# Fitting a nanobody to Lsr2

A protein surface that mixes oily and charged side chains makes two demands on a binder. The oily groups must be covered closely enough to exclude water, while any charge buried along with them needs a polar partner. The site considered here, on Lsr2 from Micromonosporaceae, presents this mixture across helices and loops.

Target sequence: MQRIVHINAAETLGEIPIPVHVTAEDEHFAVLAVVVHAAEEWPAGPVCRNERVPHPCRLHRWGREVLRRRGLSDARVEELAARTRADLSRRGARR

Starting nanobody (VHH): QVQLVESGGGLVQAGDSLRLSCAASGRYFSIMDMGWFRQAPGKERERVASISDDGDSTDYADSVKGRFTISRDNAKRTLYLQMNTLKPEDTAVYYCAAGFGRYLDYWGQGTQVTVSS

Folding the sequences together gives this model.
């Protein structure tokens, strides 16, 4: 099976290949990646909340592409992201 | 889903070294932040060390800085904890945990480390 990988020179290490057939499990983790690696607004521009690099970071981009290949519109992705943010808020802080 | 299995615990003497391993199932290892936690009898669970998904960022509890080293091998889907200069107060069940950012949803069953004086 050939994996399709969206890589440029700056993203060669740690990049996860995008599966040819996106499963429900891939969708779940893609939504988490989009939510956890969301933009945090700073005067110099948006920064990835989790990796502290310019947004969008590699994992946010991976998550969005997986969801796109799943066939989800931007509106649907934002709806899933909102539900996931609410769920994570209820679950509390990292231990 | 993601399953985590710790190994490498045991009974050792103060001053000894021990290396813990955590094997992960599934293909999502390299997108998850991971950490080692421990819990001694009668005490709260505490973070020992954490490492980012790409391995570039690590953090340690003050009590283990300079003695313990967290690392990961994404190709082998394995997290490690090298524990040097062990002390009786390091005695605990050690847990591997994984997740996204501060949301560590996946936990192993733990491996016992006992350090005798």
């Amino acid at each position: 099976m050939q994996r399709i990988v969206h890589i440029n020179a700056a993203e060669t290490l740690g990049e996860i290949p995008i599966p040819v057939h996106v499963t429900a499990e891939d969708e779940h983790f893609a939504v988490l990646a989009v939510v956890v690696h969301a933009a945090e607004e700073w005067p110099a521009g948006p920064v990835c909340r989790n990796e502290r690099v310019p947004h969008p970071c590699r994992l946010h981009r991976w998550g969005r592409e997986v969801l796109r290949r799943r066939g989800l519109s931007d509106a649907r992705v934002e709806e899933l992201a909102a539900r996931t943010r609410a769920d994570l808020s209820r679950r509390g802080a990292r231990r | 889903q993601v399953q985590l299995v710790e190994s490498g615990g045991g009974l050792v003497q103060a001053g000894d070294s021990l290396r813990l391993s955590c094997a992960a199932s599934g293909r999502y290892f390299s997108i998850m932040d991971m950490g080692w936690f421990r819990q001694a009898p009668g005490k709260e669970r505490e973070r020992v060390a954490s490492i980012s998904d790409d391995g570039d960022s690590t953090d340690y509890a003050d009590s283990v800085k300079g003695r313990f080293t967290i690392s990961r091998d994404n190709a082998k889907r394995t997290l490690y904890l090298q524990m040097n200069t062990l002390k009786p107060e390091d005695t605990a069940v050690y847990y591997c945990a994984a997740g996204f950012g501060r949301y560590l949803d996946y936990w192993g069953q733990g491996t016992q480390v006992t350090v005798s004086s």

All structures and binding outcomes here are computed predictions, not measurements. Residues are numbered sequentially along each chain, not by an antibody scheme, and CDR1 to CDR3 are the nanobody's binding loops. Each step edits the parent sequence, meaning the best design so far, and is judged against it.

## Step 1: Tyr28→Ile

With Tyr28→Ile in CDR1, the predicted interaction is undermined. The edit trades an aromatic ring and its hydroxyl for a branched hydrocarbon. Neither the starting design nor the variant settles into a reliable pose, so contacts cannot explain the difference.

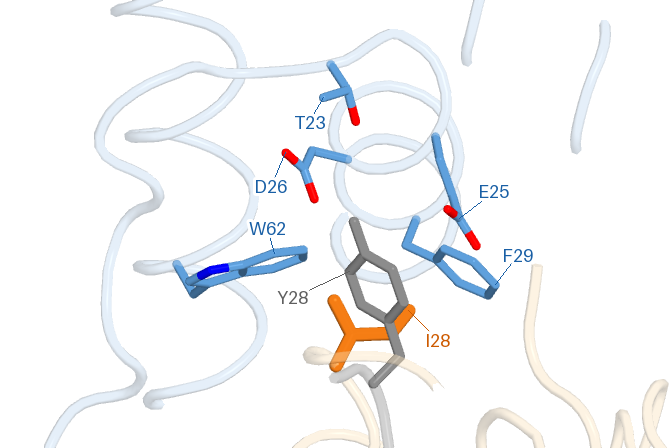
Tyr28→Ile near target Glu25, Asp26, Phe29 and Trp62, with the old side chain gray, the new one orange and target residues blue. Only one of the repeated predictions is pictured each time, with dashes for its possible hydrogen bonds; only those that persist from model to model count as bonds in the text.

## Step 2: Tyr28→Glu

Upon Tyr28→Glu, the complex is predicted to form less readily. A negative charge serves no better here than a hydrocarbon, but the pose remains too uncertain to say why.

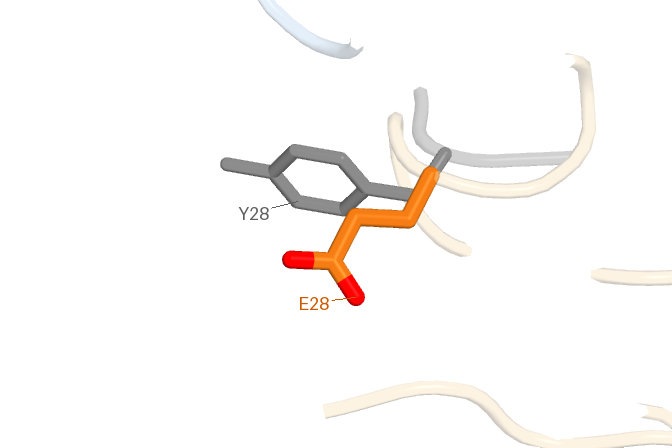
Tyr28→Glu, with the old binder laid onto the new pose and no target residue close enough to draw.

## Step 3: Arg27→Ile and Leu104→Val

The form carrying Arg27→Ile and Leu104→Val is predicted to perform worse than the parent sequence. CDR1 loses a positive charge and a CDR3 side chain shortens. There is still no dependable pose to interpret, and the starting design stays.

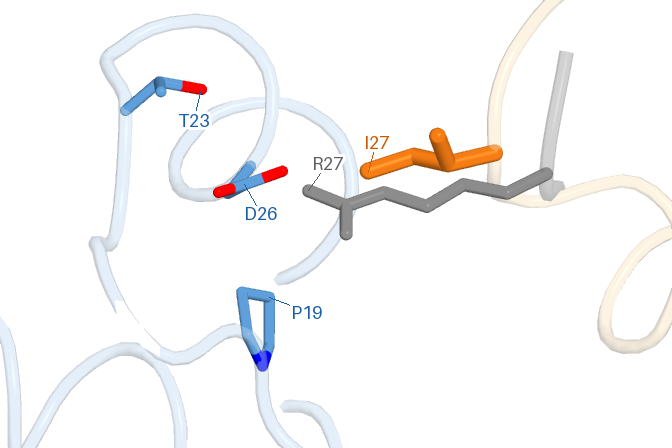
Arg27→Ile near target Pro19, Thr23 and Asp26.

## Step 4: Asp53→Pro

The Asp53→Pro variant is modelled as a far stronger binder. A defined pose emerges, with Pro53 in CDR2 resting against target Leu59. Proline removes a charge, offers a nonpolar ring and restricts the backbone, any of which may suit a position facing leucine. The edit is carried forward.

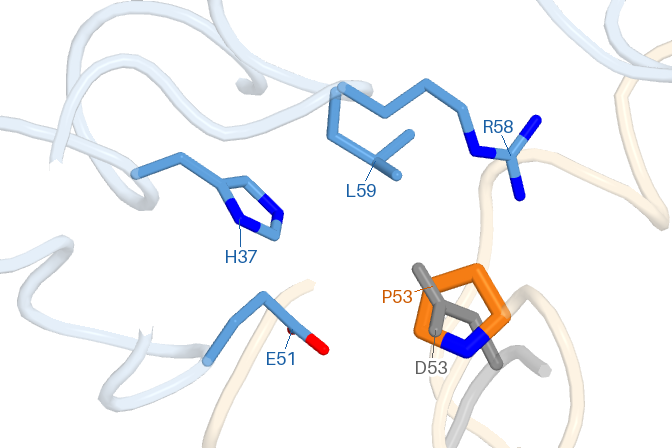
Asp53→Pro among target His37, Glu51, Arg58 and Leu59.

## Step 5: Arg27→Leu and Asp54→Lys

Introduced together, Arg27→Leu and Asp54→Lys are a large setback for predicted binding. Two salt bridges disappear, from binder Arg27 to target Asp26 and from binder Asp54 to target Arg58. Leu27 finds no lasting partner, and Lys54 only grazes Arg58. Removing Asp54 does end a like-charge encounter with target Glu51, but this apparently fails to compensate.

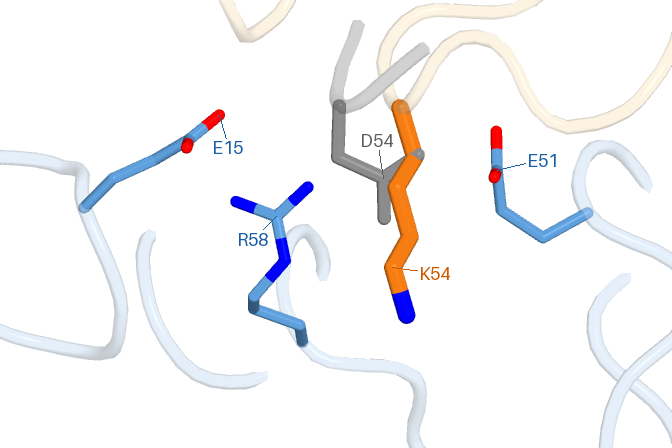
Asp54→Lys near target Glu15, Glu51 and Arg58.

## Step 6: Arg27→Gln and Tyr106→Gln

For Arg27→Gln with Tyr106→Gln, predicted affinity is essentially unaltered. Gln27 gives up the salt bridge to target Asp26, and CDR3 position 106 no longer leans on target Phe29. Meanwhile, CDR2 gains hydrogen bonds to target Glu51, which may offset these losses. The Arg27 bridge thus seems dispensable in this setting, though the parent sequence is retained.

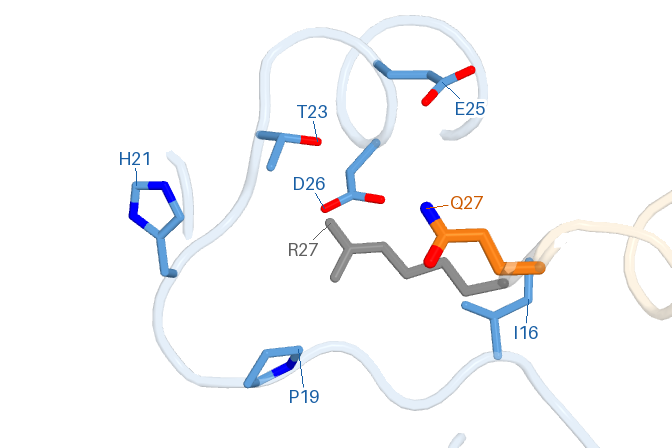
Arg27→Gln near target Pro19, His21, Glu25 and Asp26.

## Step 7: Tyr28→Gly and Asp33→Ile

With Tyr28→Gly and Asp33→Ile, the modelled interaction is severely undermined. In the parent sequence, Tyr28 lies against target Glu25, Asp26 and Phe29 and hydrogen-bonds to Asp26, while binder Asp33 hydrogen-bonds to target Asn50. Neither replacement side chain can make such bonds, and the variant has no reliable pose. Either CDR1 edit could be responsible.

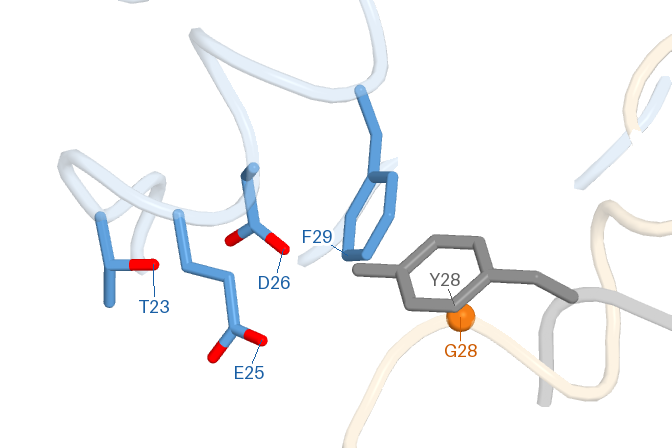
Tyr28→Gly near target Thr23, Glu25, Asp26 and Phe29.

## Step 8: Phe100→Trp and Tyr103→Asn

Upon Phe100→Trp and Tyr103→Asn in CDR3, the complex is expected to form less readily. Phe100 covers a nonpolar helical patch of target Phe29, Leu32, Ala33 and Val36, whereas the larger tryptophan reaches only the first two. Asn103 merely brushes target Leu88 and Arg91, against which the tyrosine lay. Poorer packing at either position could explain the decline.

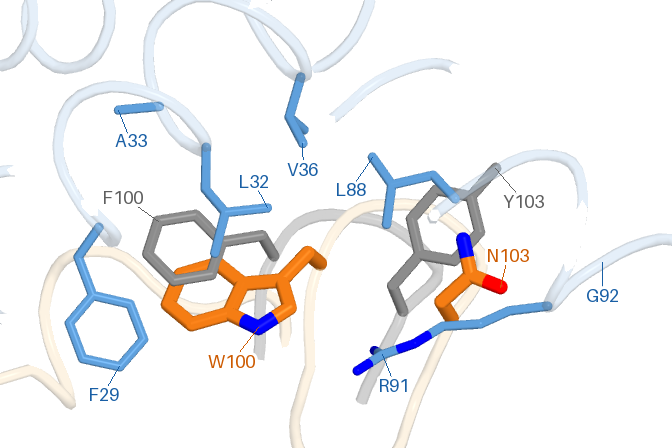
Phe100→Trp and Tyr103→Asn with target Phe29, Leu32, Val36, Leu88 and Arg91.

## Step 9: Gly101→Tyr

The Gly101→Tyr form is predicted to perform worse than the parent sequence. Despite its size, this CDR3 tyrosine makes only the same glancing contact with target Val36 and Asn50 as glycine. The contacts offer no clear explanation, although the loop may depend on glycine's backbone freedom.

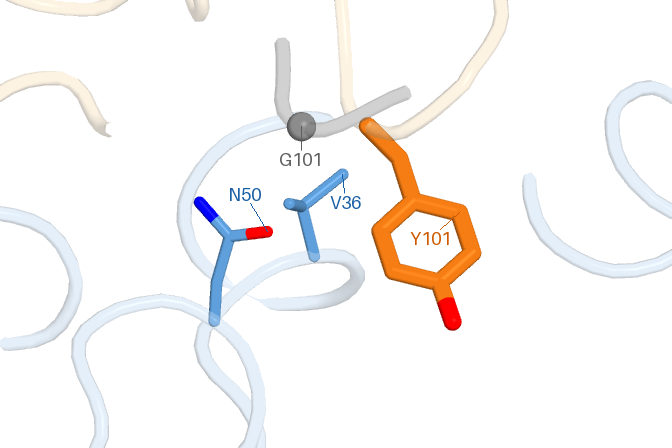
Gly101→Tyr near target Val36 and Asn50.

## Step 10: Tyr28→Asn and Ile31→Val

The variant with Tyr28→Asn and Ile31→Val is modelled as a stronger binder. The compact Asn28 keeps a hydrogen bond to target Asp26 and contact with target Phe29. Val31, also in CDR1, meets the same hydrophobic cluster as isoleucine: target Ile16, Leu59 and Trp62.

Elsewhere, binder Val2 reaches target Phe29, binder Arg27 reaches target Pro19, and binder Ser52 hydrogen-bonds to target Glu51. The smaller side chains may let the nanobody seat more closely, although their contributions cannot be separated. Both edits join the parent sequence.

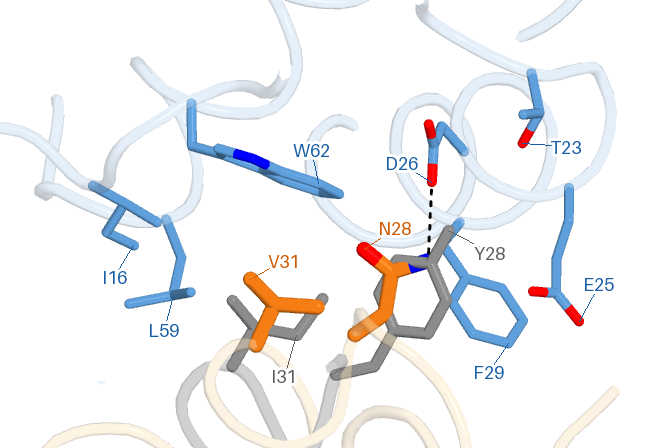
Tyr28→Asn and Ile31→Val with target Ile16, Asp26, Phe29, Leu59 and Trp62.

## Step 11: Pro53→Ile and Tyr103→Asp

Together, Pro53→Ile and Tyr103→Asp are a major setback for computed binding. No trustworthy pose remains. Pro53 sits against target His37 and Leu59 in the parent sequence, and isoleucine keeps its nonpolar character without its backbone constraint. Asp103 replaces the ring that lay on target Leu88 and Arg91 with a small charged group. Either change might unseat the binder.

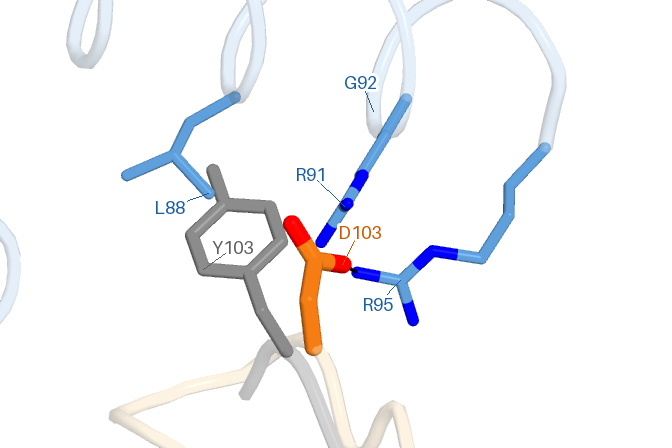
Tyr103→Asp near target Leu88, Arg91, Gly92 and Arg95.

## Step 12: Val31→Trp and Tyr103→Phe

For Val31→Trp with Tyr103→Phe, predicted affinity is badly compromised. Again the pose becomes uncertain. Phe103 preserves the ring and loses only a hydroxyl, whereas Trp31 brings much more bulk to the space by target Ile16, Leu59 and Trp62. Crowding at position 31 is a plausible cause, but it is not tested alone.

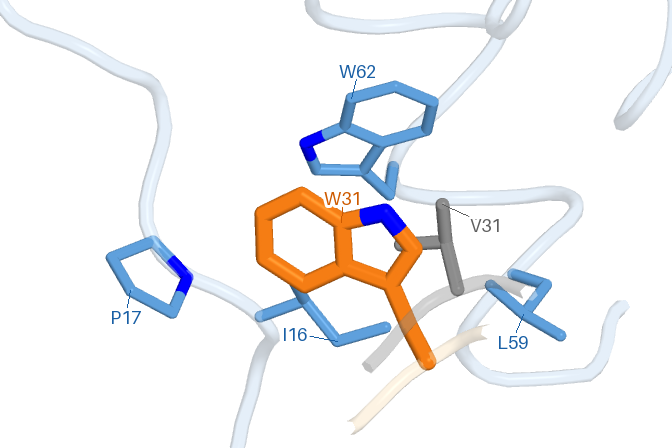
Val31→Trp among target Ile16, Pro17, Leu59 and Trp62.

## Step 13: Asp33→Glu and Asp56→Asn

With Asp33→Glu and Asp56→Asn, the predicted interaction is greatly undermined. Glu33 keeps the charge but, being longer by a methylene, loses the hydrogen bond to target Asn50. Asn56 in CDR2 removes a like charge near target Glu51 yet makes no stable contact. Binder Ser52 also loses its bond to Glu51, and binder Pro53 leaves target His37. Precise polar geometry may matter more here than relief of repulsion.

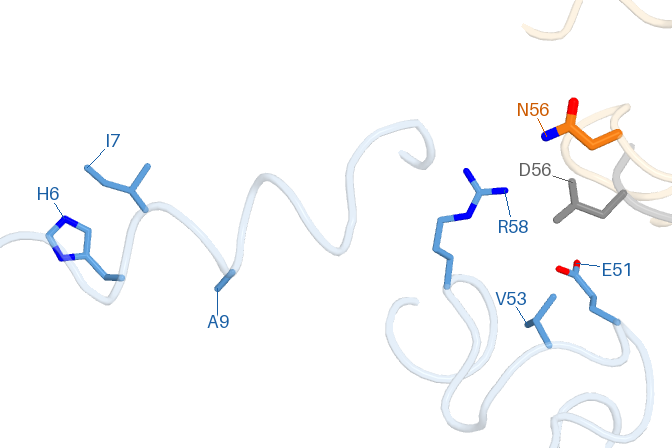
Asp56→Asn near target His6, Ala9, Glu51 and Arg58.

## Step 14: Gly101→Arg and Tyr103→Asn

Upon Gly101→Arg and Tyr103→Asn, the complex is predicted to form far less readily. The model yields no dependable pose. Arginine puts bulk and charge where glycine skims target Val36 and Asn50, and asparagine again removes the ring from target Leu88 and Arg91. Both changes echo earlier declines, without showing which dominates.

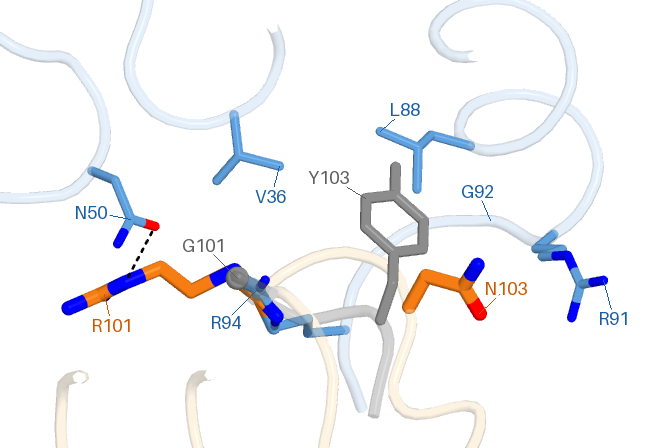
Gly101→Arg and Tyr103→Asn with target Val36, Asn50, Leu88 and Arg91.

## Step 15: Asp56→Tyr and Phe100→Leu

The form with Asp56→Tyr and Phe100→Leu is expected to perform worse than the parent sequence. Tyr56 gains contacts with target His6, Ala9 and Val53, including a backbone hydrogen bond to His6. Leu100 keeps target Phe29, Leu32 and Ala33 but misses Val36, and binder Val2 slips off Phe29. New contacts in one place evidently need not improve the whole interface.

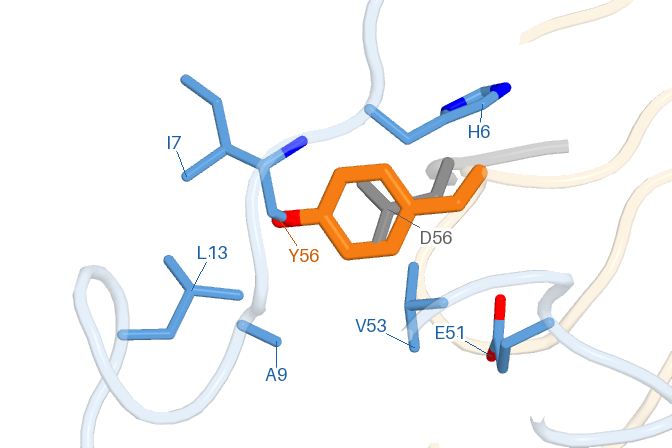
Asp56→Tyr near target His6, Ala9, Glu51 and Val53.

## Step 16: Gly55→Ser and Asp56→Gly

The variant with Gly55→Ser and Asp56→Gly is modelled as a stronger binder. Position 56 no longer holds a carboxylate near target Glu51 and instead hydrogen-bonds to it through the backbone. Ser55 touches Glu51 only lightly, while binder Asp54 now nestles against target Arg58 and Leu59.

Since the variants with asparagine or tyrosine at 56 do not improve, charge removal is no guarantee, and moving the glycine may also help reshape CDR2. Both edits are carried forward.

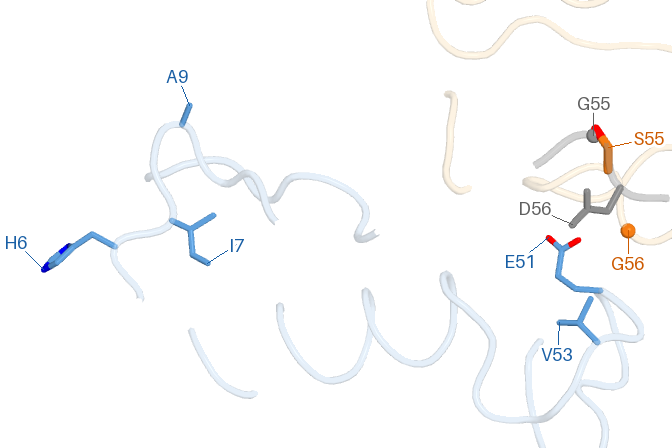
Gly55→Ser and Asp56→Gly near target His6, Ala9, Glu51 and Val53.

## Step 17: Gly56→Asp and Phe100→Ile

Introduced together, Gly56→Asp and Phe100→Ile are a large setback for predicted binding. The like charge returns beside target Glu51, and the backbone hydrogen bonds from binder positions 54 and 56 to that residue vanish. Ile100 stays on target Phe29 and Leu32 but exchanges Ala33 for Val36. Disruption around Glu51 is a reasonable explanation, though losing the aromatic ring may contribute.

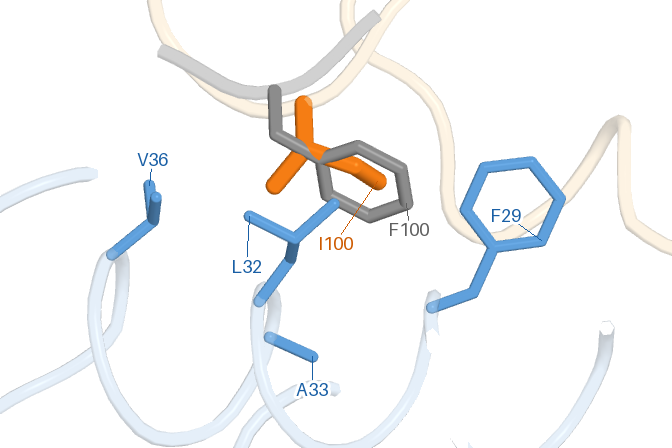
Phe100→Ile against target Phe29, Leu32, Ala33 and Val36.

## Step 18: Tyr103→His

For Tyr103→His, predicted affinity is about the same. Histidine reproduces both the packing on target Leu88 and Arg91 and the hydrogen bond to the Leu88 backbone, which tyrosine makes in the current parent sequence. A flat ring with a hydrogen-bond donor appears sufficient. With no clear gain, Tyr103 stays.

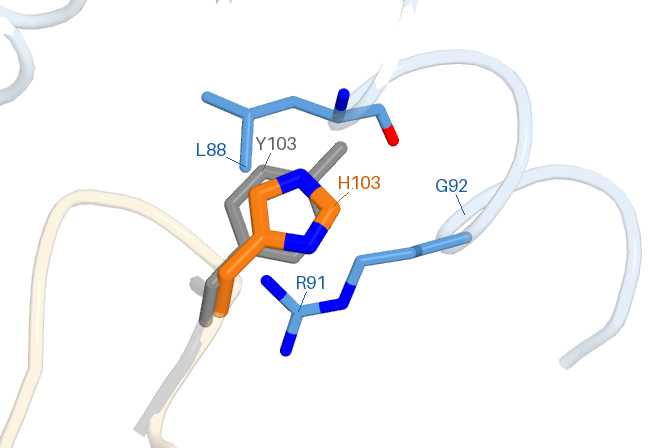
Tyr103→His beside target Leu88, Arg91 and Gly92.

## Step 19: Ser52→Pro

With Ser52→Pro in CDR2, the modelled interaction is undermined. Proline has neither a hydroxyl nor a backbone NH, and the serine's hydrogen bond to target Glu51 is lost. Binder Gly56 also loses its bond to Glu51, as do binder Arg27 and Tyr103 theirs to the target backbone, suggesting a wider shift. The proline favored at 53 does not suit its neighbor.

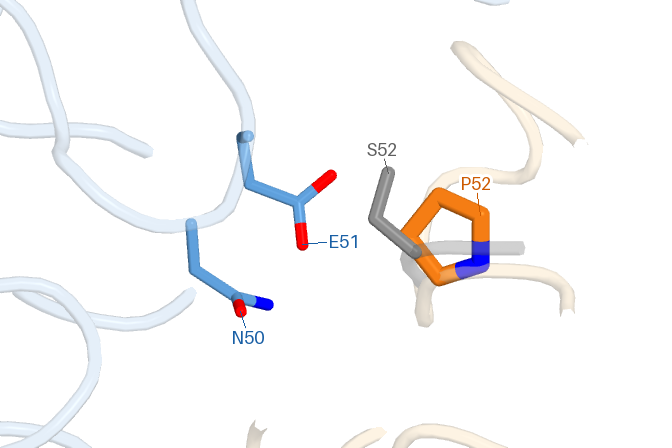
Ser52→Pro near target Asn50 and Glu51.

## The resulting design

The best design is that of step 16, carrying Tyr28→Asn, Ile31→Val, Asp53→Pro, Gly55→Ser and Asp56→Gly. It has a confidently modelled interface and is predicted to bind far better than the starting nanobody.

Final sequence: QVQLVESGGGLVQAGDSLRLSCAASGRNFSVMDMGWFRQAPGKERERVASISPDSGSTDYADSVKGRFTISRDNAKRTLYLQMNTLKPEDTAVYYCAAGFGRYLDYWGQGTQVTVSS

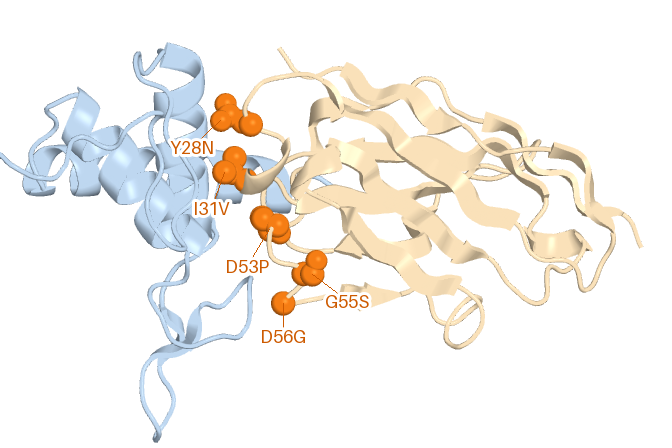
The whole complex, with the target pale blue, the binder pale orange and side chains that differ from the start as orange spheres.

## What the predictions favor

On the target's nonpolar surfaces, the predictions favor closely fitted side chains. Binder Pro53, against target His37 and Leu59, gives the only gain traceable to a single edit. A small branched residue at binder position 31 suits target Ile16, Leu59 and Trp62, and binder Phe100 covers target Phe29, Leu32 and Ala33. Position 103 accepts tyrosine or histidine against target Leu88 and Arg91.

Around target Glu51, they favor hydrogen-bond donors: binder Ser52 and the backbone at 54 and 56, with glycine at 56. Short polar side chains serve nearby and in CDR1, pairing binder Asp54 with target Arg58, Asp33 with target Asn50, and Asn28 with target Asp26. Binder Arg27 and Asp105 add salt bridges to target Asp26 and Arg91, although the first appears negotiable and the second is untested.

The clearest things to avoid in the binder are proline at 52 and tyrosine at 101. Paired edits also argue, less decisively, against bulk at 31, replacing Asp33, Asp54 or Phe100, removing the ring at 103, and restoring an acid at 56.